The target is a protein annotated as a predicted kinase.

Target sequence: MLIVFSGLPGTGKSTLAKALATHLQAVYLRIDSIEQALRNAAPGQAVGSSGYRVANAIARDNLKAARIVIADCVNPVAESRQAWADSAAQAWCPLLDVQIICSDPEQHRQRVESRISEVPGLVMPDWQSVMAHEYEPWPQAPLTLDTARLSVDAALALLVAHVAAYPQVRT

Starting minibinder sequence: SERDEKITKLFAEAYIKISKLMEIVGELKKKSGGREKELYEKILEKLAELRDKVLEAQEEFAEAVVARERAENQ

The predicted pose of the binder on its target:
Amino acid sequence: MLIVFSGLPGTGKSTLAKALATHLQAVYLRIDSIEQALRNAAPGQAVGSSGYRVANAIARDNLKAARIVIADCVNPVAESRQAWADSAAQAWCPLLDVQIICSDPEQHRQRVESRISEVPGLVMPDWQSVMAHEYEPWPQAPLTLDTARLSVDAALALLVAHVAAYPQVRT
Amino acid sequence: SERDEKITKLFAEAYIKISKLMEIVGELKKKSGGREKELYEKILEKLAELRDKVLEAQEEFAEAVVARERAENQ
């Protein structure tokens, strides 16, 4: 099974993705980590879509080996969203897309401004950069959770239940 | 508790089944016209509302469990 977390920086997306990956003992793929490693390896070269291409290749290999894979990314455009769907299809496994939002602008801003990067060398975006970040509206996302109204513990319990309700999700 | 886990799993199953039904009715709509298509649009609106309410109930139940556990730890 492939589980894809999508959302802007500061929504609580990575907190939930890591917690779920720990609970499921899933393969955790953080696109920020991959992109930072690419930047470190080739300073002054644009990363482009290379982080997502690397992540999708690793995801396919692990899914074909019957592992649960969790992708943690912004996932801002139809092209990247379709690429994850294509990877799940190529591995003949279910896909769960989870969009994480924070509907309270003050909560969201506070989280963005107070965050400390877990990725060595990653420069955290400021609030203006987050507001300007490309993110195609996704009102039709298969599952949307709002961290302005849902605690981390409640969101995790909900996510575990949704994963367990899919056929063939066994560890 | 096992009971709490069973309840939230039933909510998740309901959510997933409604989503699958919306997918199937959506395909029927694409292949239809006239009055038939109008009826599928109405069905999809009702199913979307129902799915939203199921998720809301699941969220409230999950929060109720969290609140109970915090009270037990005080």
């Amino acid at each position: 099974m492939l589980i894809v977390f999508s959302g802007l920086p500061g929504t609580g997306k990575s907190t939930l993705a890591k917690a779920l990956a720990t609970h499921l003992q899933a393969v955790y793929l953080r696109i920020d980590s991959i992109e930072q490693a690419l930047r470190n390896a080739a300073p002054g070269q644009a990363v482009g879509s290379s982080g997502y291409r690397v992540a999708n290749a690793i995801a396919r290999d692990n899914l074909k080996a019957a592992r649960i894979v969790i992708a943690d990314c912004v996932n801002p455009v139809a092209e990247s969203r379709q690429a994850w769907a294509d990877s799940a299809a190529q591995a003949w496994c279910p896909l769960l897309d989870v969009q994480i939002i924070c509907s309270d602008p003050e909560q969201h801003r506070q989280r963005v401004e107070s965050r400390i990067s877990e990725v060595p060398g990653l420069v955290m975006p400021d609030w203006q950069s987050v507001m300007a970040h490309e993110y195609e509206p996704w009102p039709q996302a298969p599952l949307t959770l709002d961290t302005a109204r849902l605690s981390v513990d409640a969101a995790l319990a909900l996510l575990v239940a949704h994963v367990a309700a899919y056929p063939q999700v066994r560890t | 508790s096992e009971r709490d886990e069973k309840i939230t799993k039933l909510f998740a199953e309901a959510y997933i089944k409604i989503s699958k039904l919306m997918e199937i009715v959506g395909e029927l709509k694409k292949k239809s016209g006239g009055r038939e298509k109008e009826l599928y649009e109405k069905i999809l609106e009702k199913l979307a509302e129902l799915r939203d309410k199921v998720l809301e109930a699941q969220e409230e139940f999950a929060e109720a469990v969290v609140a109970r556990e915090r009270a037990e730890n005080q």

All structures and binding effects here come from computation, and none is an experimental measurement.

Problem: Substitutions are made in the binder (residues 1–74); higher numbers belong to the target. Ala12 touches target Ala161 and His162, and Leu55 touches Leu143 and Leu158. Arg51 grazes Ala141 and Pro142, and Arg70 grazes Asp153. How does A12L/R51L/L55S/R70Y compare with the starting sequence, the initial parent?

Solution: It is predicted to bind far worse, with no reliable placement on the target. Leucine may be too bulky at position 12, though four simultaneous substitutions obscure the cause.

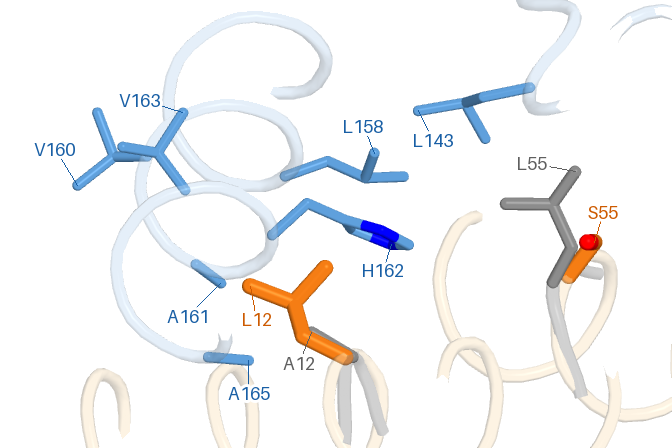
A12L and L55S overlaid on the parent pose near Leu143, Leu158, Ala161 and His162, with old side chains gray, new ones orange and target residues blue. Only one of the repeated predictions is pictured each time, with dashes for its possible hydrogen bonds; the text goes by what most predictions agree on, which may be fewer bonds.

Problem: Glu13 touches target Ala165. Tyr15 hydrogen-bonds to the Pro142 backbone and meets Leu143 and His162, while Leu55 meets Leu143 and Leu158. What does E13R/Y15W/L55A do?

Solution: The predicted effect is negative. Arg13 keeps its contact, but Trp15 loses the hydrogen bond and Ala55 falls short of the target. Either loss could matter.

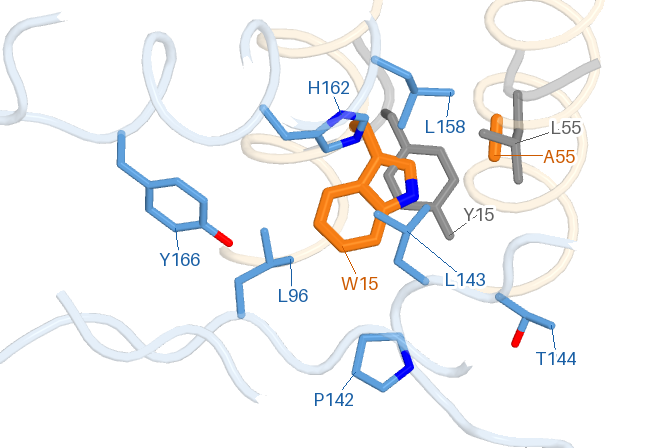
Y15W and L55A near target Pro142, Leu143, Leu158 and His162.

Problem: Lys9 touches target Ala164, Tyr15 bonds to Pro142, and Ile16 lies against Ala165 and Tyr166. How does K9L/Y15H/I16V fare?

Solution: This variant is predicted to bind better and becomes the parent sequence. His15 and Val16 preserve their predecessors' contacts, while Leu9 covers both Ala164 and Ala165. Leucine plausibly suits these nonpolar alanines better than charged lysine does.

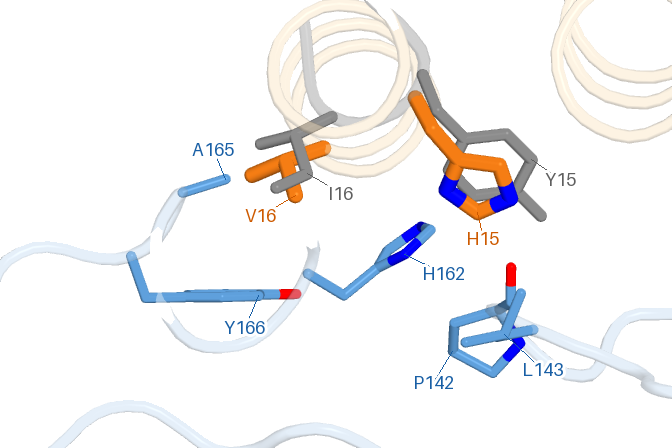
Y15H and I16V near target Pro142, His162, Ala165 and Tyr166.

Problem: Gln58 touches target Leu158 and hydrogen-bonds to His162; Arg70 now forms a salt bridge with Asp153. What is expected from Q58E/R70K?

Solution: It is superior by the score and is carried forward. Lys70 gives up the salt bridge, while Glu58 keeps both contacts and binder Ser19 gains a bond to the Pro142 backbone. A carboxylate may make a better partner for histidine, but neither substitution is tested alone.

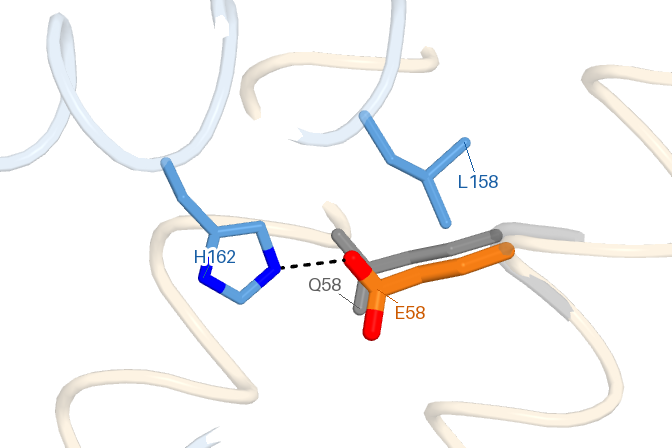
Q58E beside target Leu158 and His162.

Problem: Glu13 touches target Ala165, His15 bonds to Pro142, and Glu58 bonds to His162. What follows from E13S/H15N/E58R?

Solution: The predicted effect is strongly negative, and the binding mode is uncertain. Altering two hydrogen-bonding residues around His162, one by charge reversal, may be responsible.

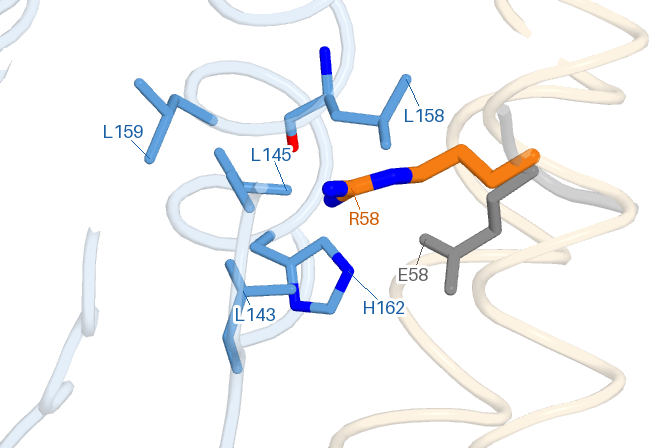
E58R overlaid on the parent pose near target Leu143, Leu158 and His162.

Problem: Thr8 grazes target Ala157 and Ala161, Leu9 covers Ala164 and Ala165, Ala12 meets Ala161 and His162, and Leu55 skims Leu158 and strand residues 143–145. How does T8I/L9Y/A12S/L55Y compare?

Solution: It is far inferior by the score. Tyr9 and Ser12 retain their contacts, Ile8 remains peripheral and Tyr55 reaches Leu145, so contacts alone do not explain the drop. Burying serine's hydroxyl could be costly.

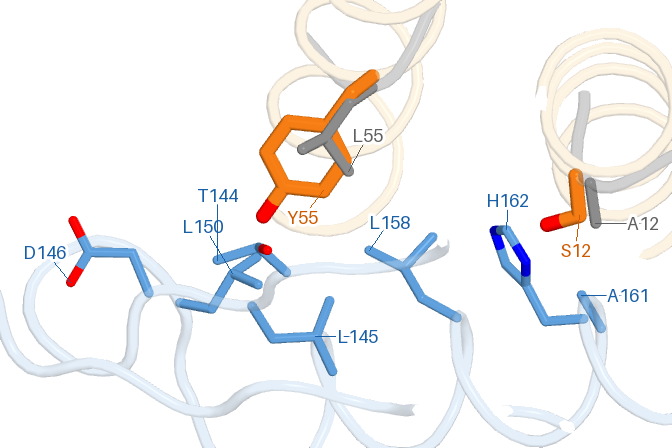
A12S and L55Y near target Leu145, Leu158, Ala161 and His162.

Problem: Thr8 grazes target Ala157, Glu13 touches Ala165, and Ser19 bonds to Pro142. Glu59 touches Leu150 and forms a salt bridge with Arg149. What does T8I/E13K/S19T/E59I do?

Solution: The variant is predicted to bind better and becomes the parent sequence. Ile8 settles against Ala157, Lys13 keeps Ala165, and Ile59 keeps Leu150. The salt bridge and the hydrogen bond from position 19 disappear, suggesting that nonpolar packing may outweigh them.

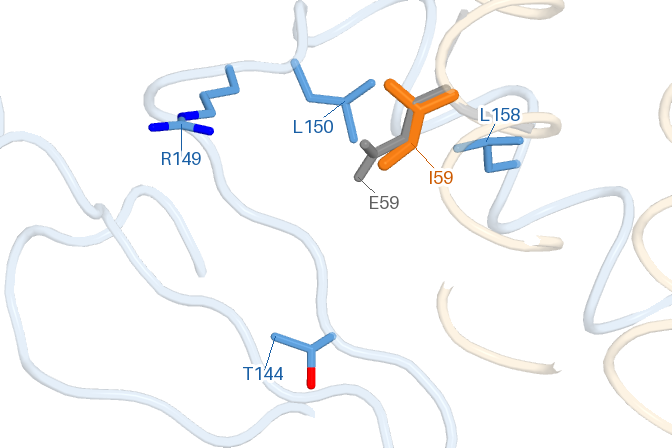
E59I near target Arg149, Leu150 and Leu158.

Problem: Ile8 touches target Ala157, Lys13 touches Ala165, Leu55 skims the strand, and Ala62 meets Ala154 and Leu158. How does I8A/K13P/L55A/A62L fare?

Solution: Predicted binding is much worse. Ala8 loses contact, Leu62 retains only Leu158, and binder Leu9 leaves Ala164 and Ala165. Proline probably distorts the first helix, and leucine may crowd position 62.

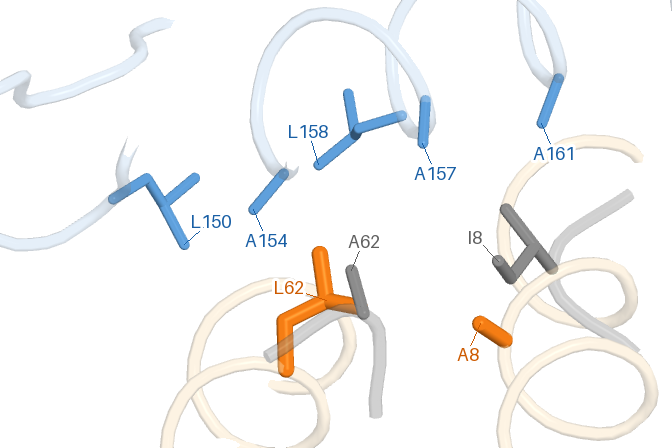
A62L and I8A near target Ala154, Ala157 and Leu158.

Problem: Arg51 hydrogen-bonds to the backbone of target Gln140 and Ala141. Glu63 bonds to Ser151, through both backbone and side chain, and touches Leu150 and Ala154. What is expected from R51Y/E63F?

Solution: The predicted effect is strongly negative, with no dependable complex. Phenylalanine cannot make glutamate's hydrogen bonds, and tyrosine is unlikely to reproduce arginine's, so both loop anchors are probably compromised.

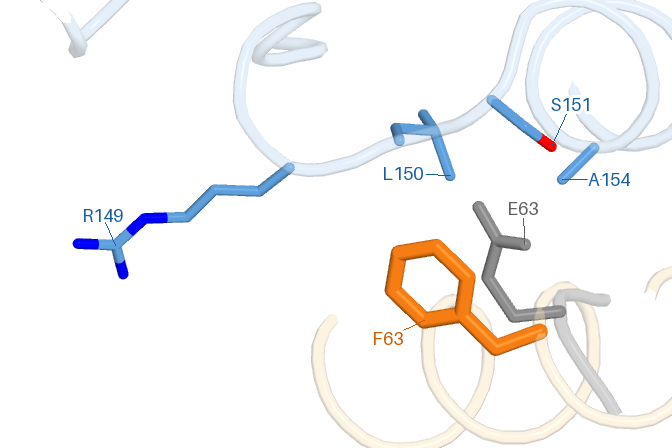
E63F overlaid on the parent pose near target Leu150, Ser151 and Ala154.

Problem: Leu55 skims the target strand, Glu58 bonds to His162, and Ile59 touches Leu150. What follows from L55N/E58R/I59Y?

Solution: It is inferior by the score. Asn55 only grazes Thr144, but Arg58 still bonds to His162 and Tyr59 adds contacts, including a bond to the Asp146 backbone. Binder His15 and Arg51 lose bonds to Pro142 and Gln140, suggesting that the larger side chains shift the binder.

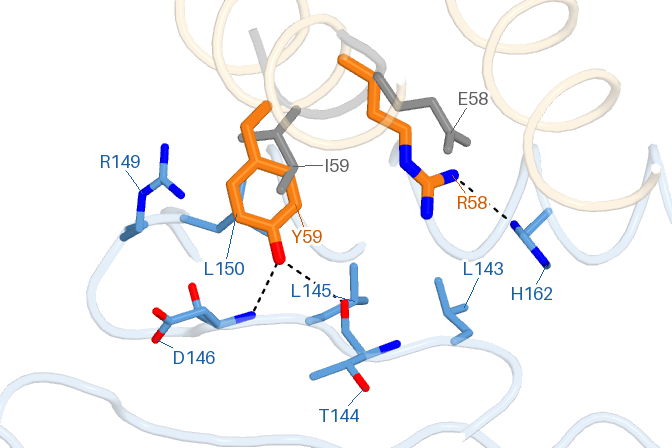
I59Y and E58R near target Asp146, Arg149, Leu150 and His162.

Problem: Leu9 covers target Ala161, Ala164 and Ala165, Lys13 touches Ala165, and Leu55 skims the strand. How does L9V/K13Q/L55E compare?

Solution: It is predicted to bind worse. Glu55 gains a bond to the Thr144 backbone, but Val9 and Gln13 only brush the target helix. Valine may be too short to cover the alanines.

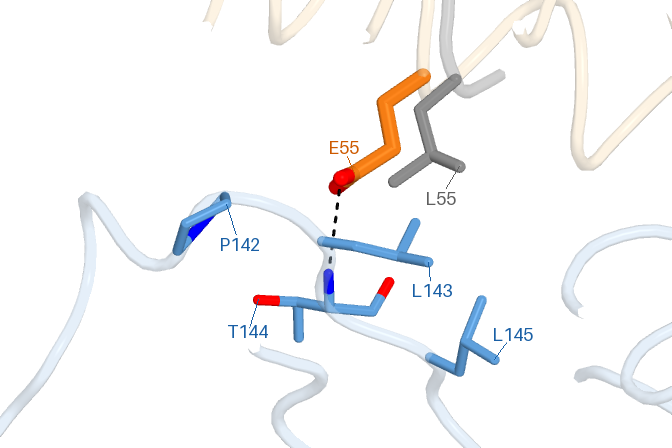
L55E beside target Leu143, Thr144 and Leu145.

Problem: Leu9 covers the three target alanines, and Glu58 bonds to His162. What does L9K/E58Q, which restores two starting residues, do?

Solution: The variant is far inferior by the score. Gln58 keeps the hydrogen bond, but Lys9 merely grazes Ala161, and binder Ile8 and Lys13 lose their contacts. Lost nonpolar coverage is a likely cause, perhaps compounded by the missing carboxylate.

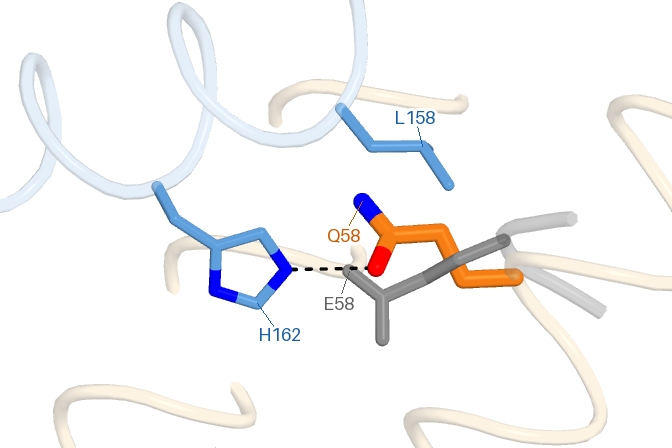
E58Q beside target Leu158 and His162.

Problem: Leu9 lies over the target alanines, while His15 bonds to Pro142 and touches His162. How does L9K/H15D fare?

Solution: The predicted effect is strongly negative. Lys9 again only grazes Ala161, and Asp15 loses the Pro142 bond. Aspartate is short and, when charged, cannot donate a hydrogen bond to a backbone carbonyl, which may add to the damage.

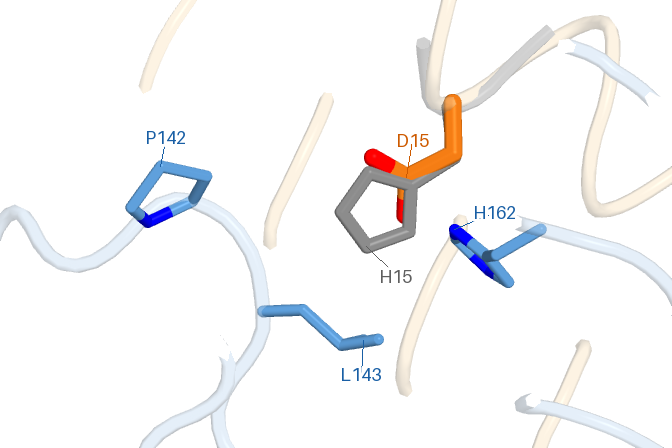
H15D near target Pro142, Leu143 and His162.

Problem: Lys13 touches target Ala165, Val16 meets Ala165 and Tyr166, and Val66 meets Asp153 and Ala154. What is expected from K13L/V16A/V66A?

Solution: Predicted binding is worse. Leu13 adds Gln168, Ala16 trades its partners for Val169, and Ala66 loses contact. Alanine seems too small to replace the valines at the two ends of the target helix.

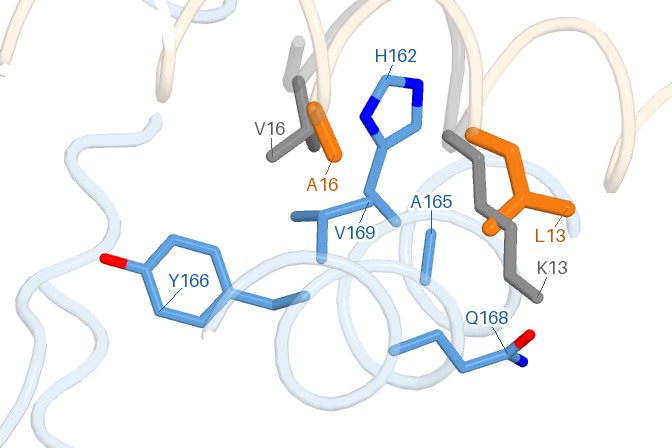
V16A and K13L near target Ala165, Tyr166, Gln168 and Val169.

Problem: Ile8 touches target Ala157, Lys20 grazes Tyr166, Arg51 bonds to Gln140 and Ala141, and Ala62 meets Ala154 and Leu158. What follows from I8E/K20R/R51E/A62G?

Solution: This variant is predicted to bind far worse and cannot be placed reliably. Glutamate is a poor partner for backbone carbonyls or alanine, and glycine tends to weaken helices, so several causes are plausible.

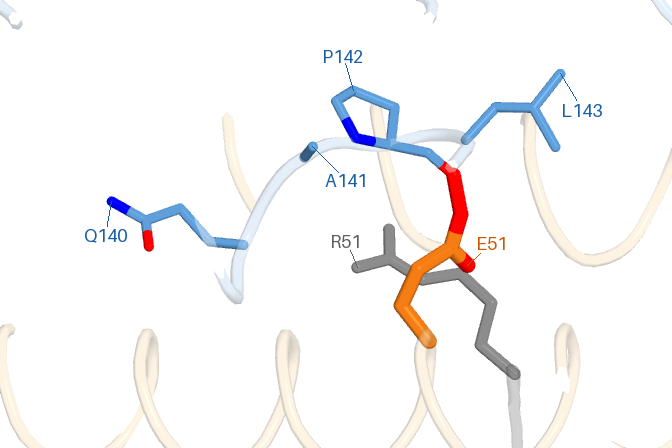
R51E overlaid on the parent pose near target Gln140, Ala141 and Pro142.

Problem: Val16 touches target Ala165 and Tyr166, and Val66 touches Asp153 and Ala154. How does V16I/V66T compare?

Solution: It is inferior by the score. Ile16 adds His162, but Thr66 makes only slight contact and binder Ile8 leaves Ala157. Threonine resembles valine in shape, so its polarity may be the drawback, although the extra bulk at position 16 could contribute.

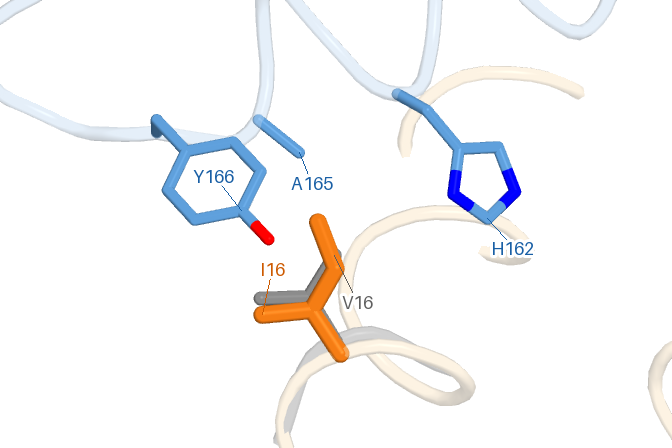
V16I near target His162, Ala165 and Tyr166.

Problem: Arg51 bonds to the backbone of target Gln140 and Ala141, and Ile59 touches Leu150. What does R51K/I59E do?

Solution: The predicted effect is negative. Lys51 bonds to Ala141 and Pro142, while binder His15 loses its own Pro142 bond. Glu59 touches Leu150 without regaining the Arg149 salt bridge. Lysine may compete with His15, and glutamate probably suits Leu150 less well than isoleucine does.

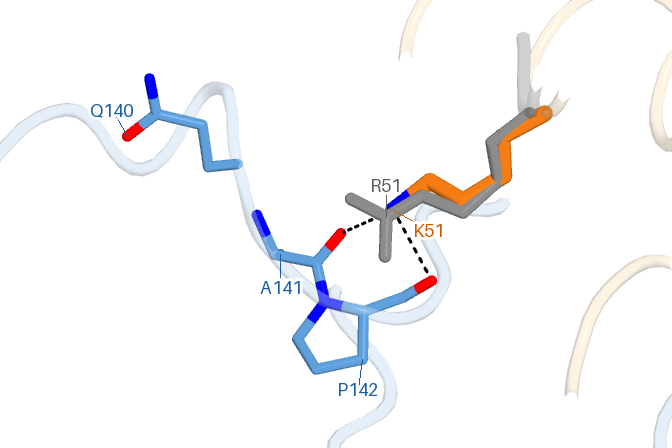
R51K beside target Gln140, Ala141 and Pro142.

The best design carries T8I/K9L/E13K/Y15H/I16V/S19T/Q58E/E59I/R70K. Its interface is confidently modelled, and it is predicted to bind far better than the starting sequence.

Final sequence: SERDEKIILLFAKAHVKITKLMEIVGELKKKSGGREKELYEKILEKLAELRDKVLEAEIEFAEAVVAREKAENQ

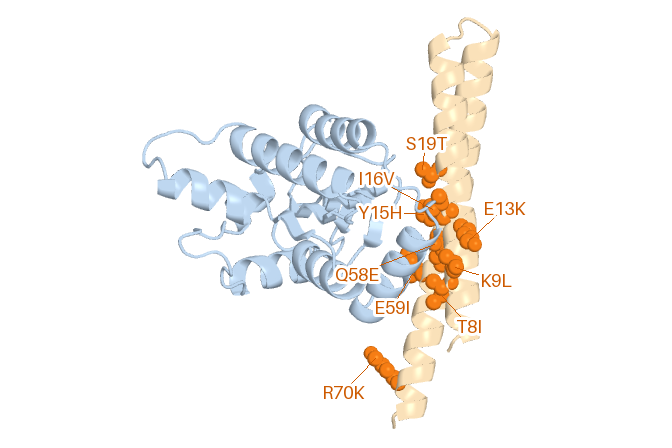
The final complex, with the target pale blue, the binder pale orange and side chains that differ from the start as orange spheres.

The predictions favor a binder that covers the target's alanine-rich helix with well-sized nonpolar side chains: Ile8 on Ala157, Leu9 over Ala161, Ala164 and Ala165, and valines at 16 and 66 near either end. Small alanines fit the close approaches at 12 and 62, Lys13 is accommodated beside Ala165, and Ile59 covers target Leu150. The favored polar anchors are binder His15 and Arg51 against the backbone of target residues 140–142, Glu58 at His162, and Glu63 at Ser151. Salt bridges to target Arg149 and Asp153 appear dispensable.

Because substitutions always come in groups, each preference is an inference. The predictions argue against lysine at 9, proline within a helix, bulk at 12 or 62, shrinking the valines, and replacing the polar anchors. Every variant that replaces Leu55 also fares worse, despite its light contact in the final design.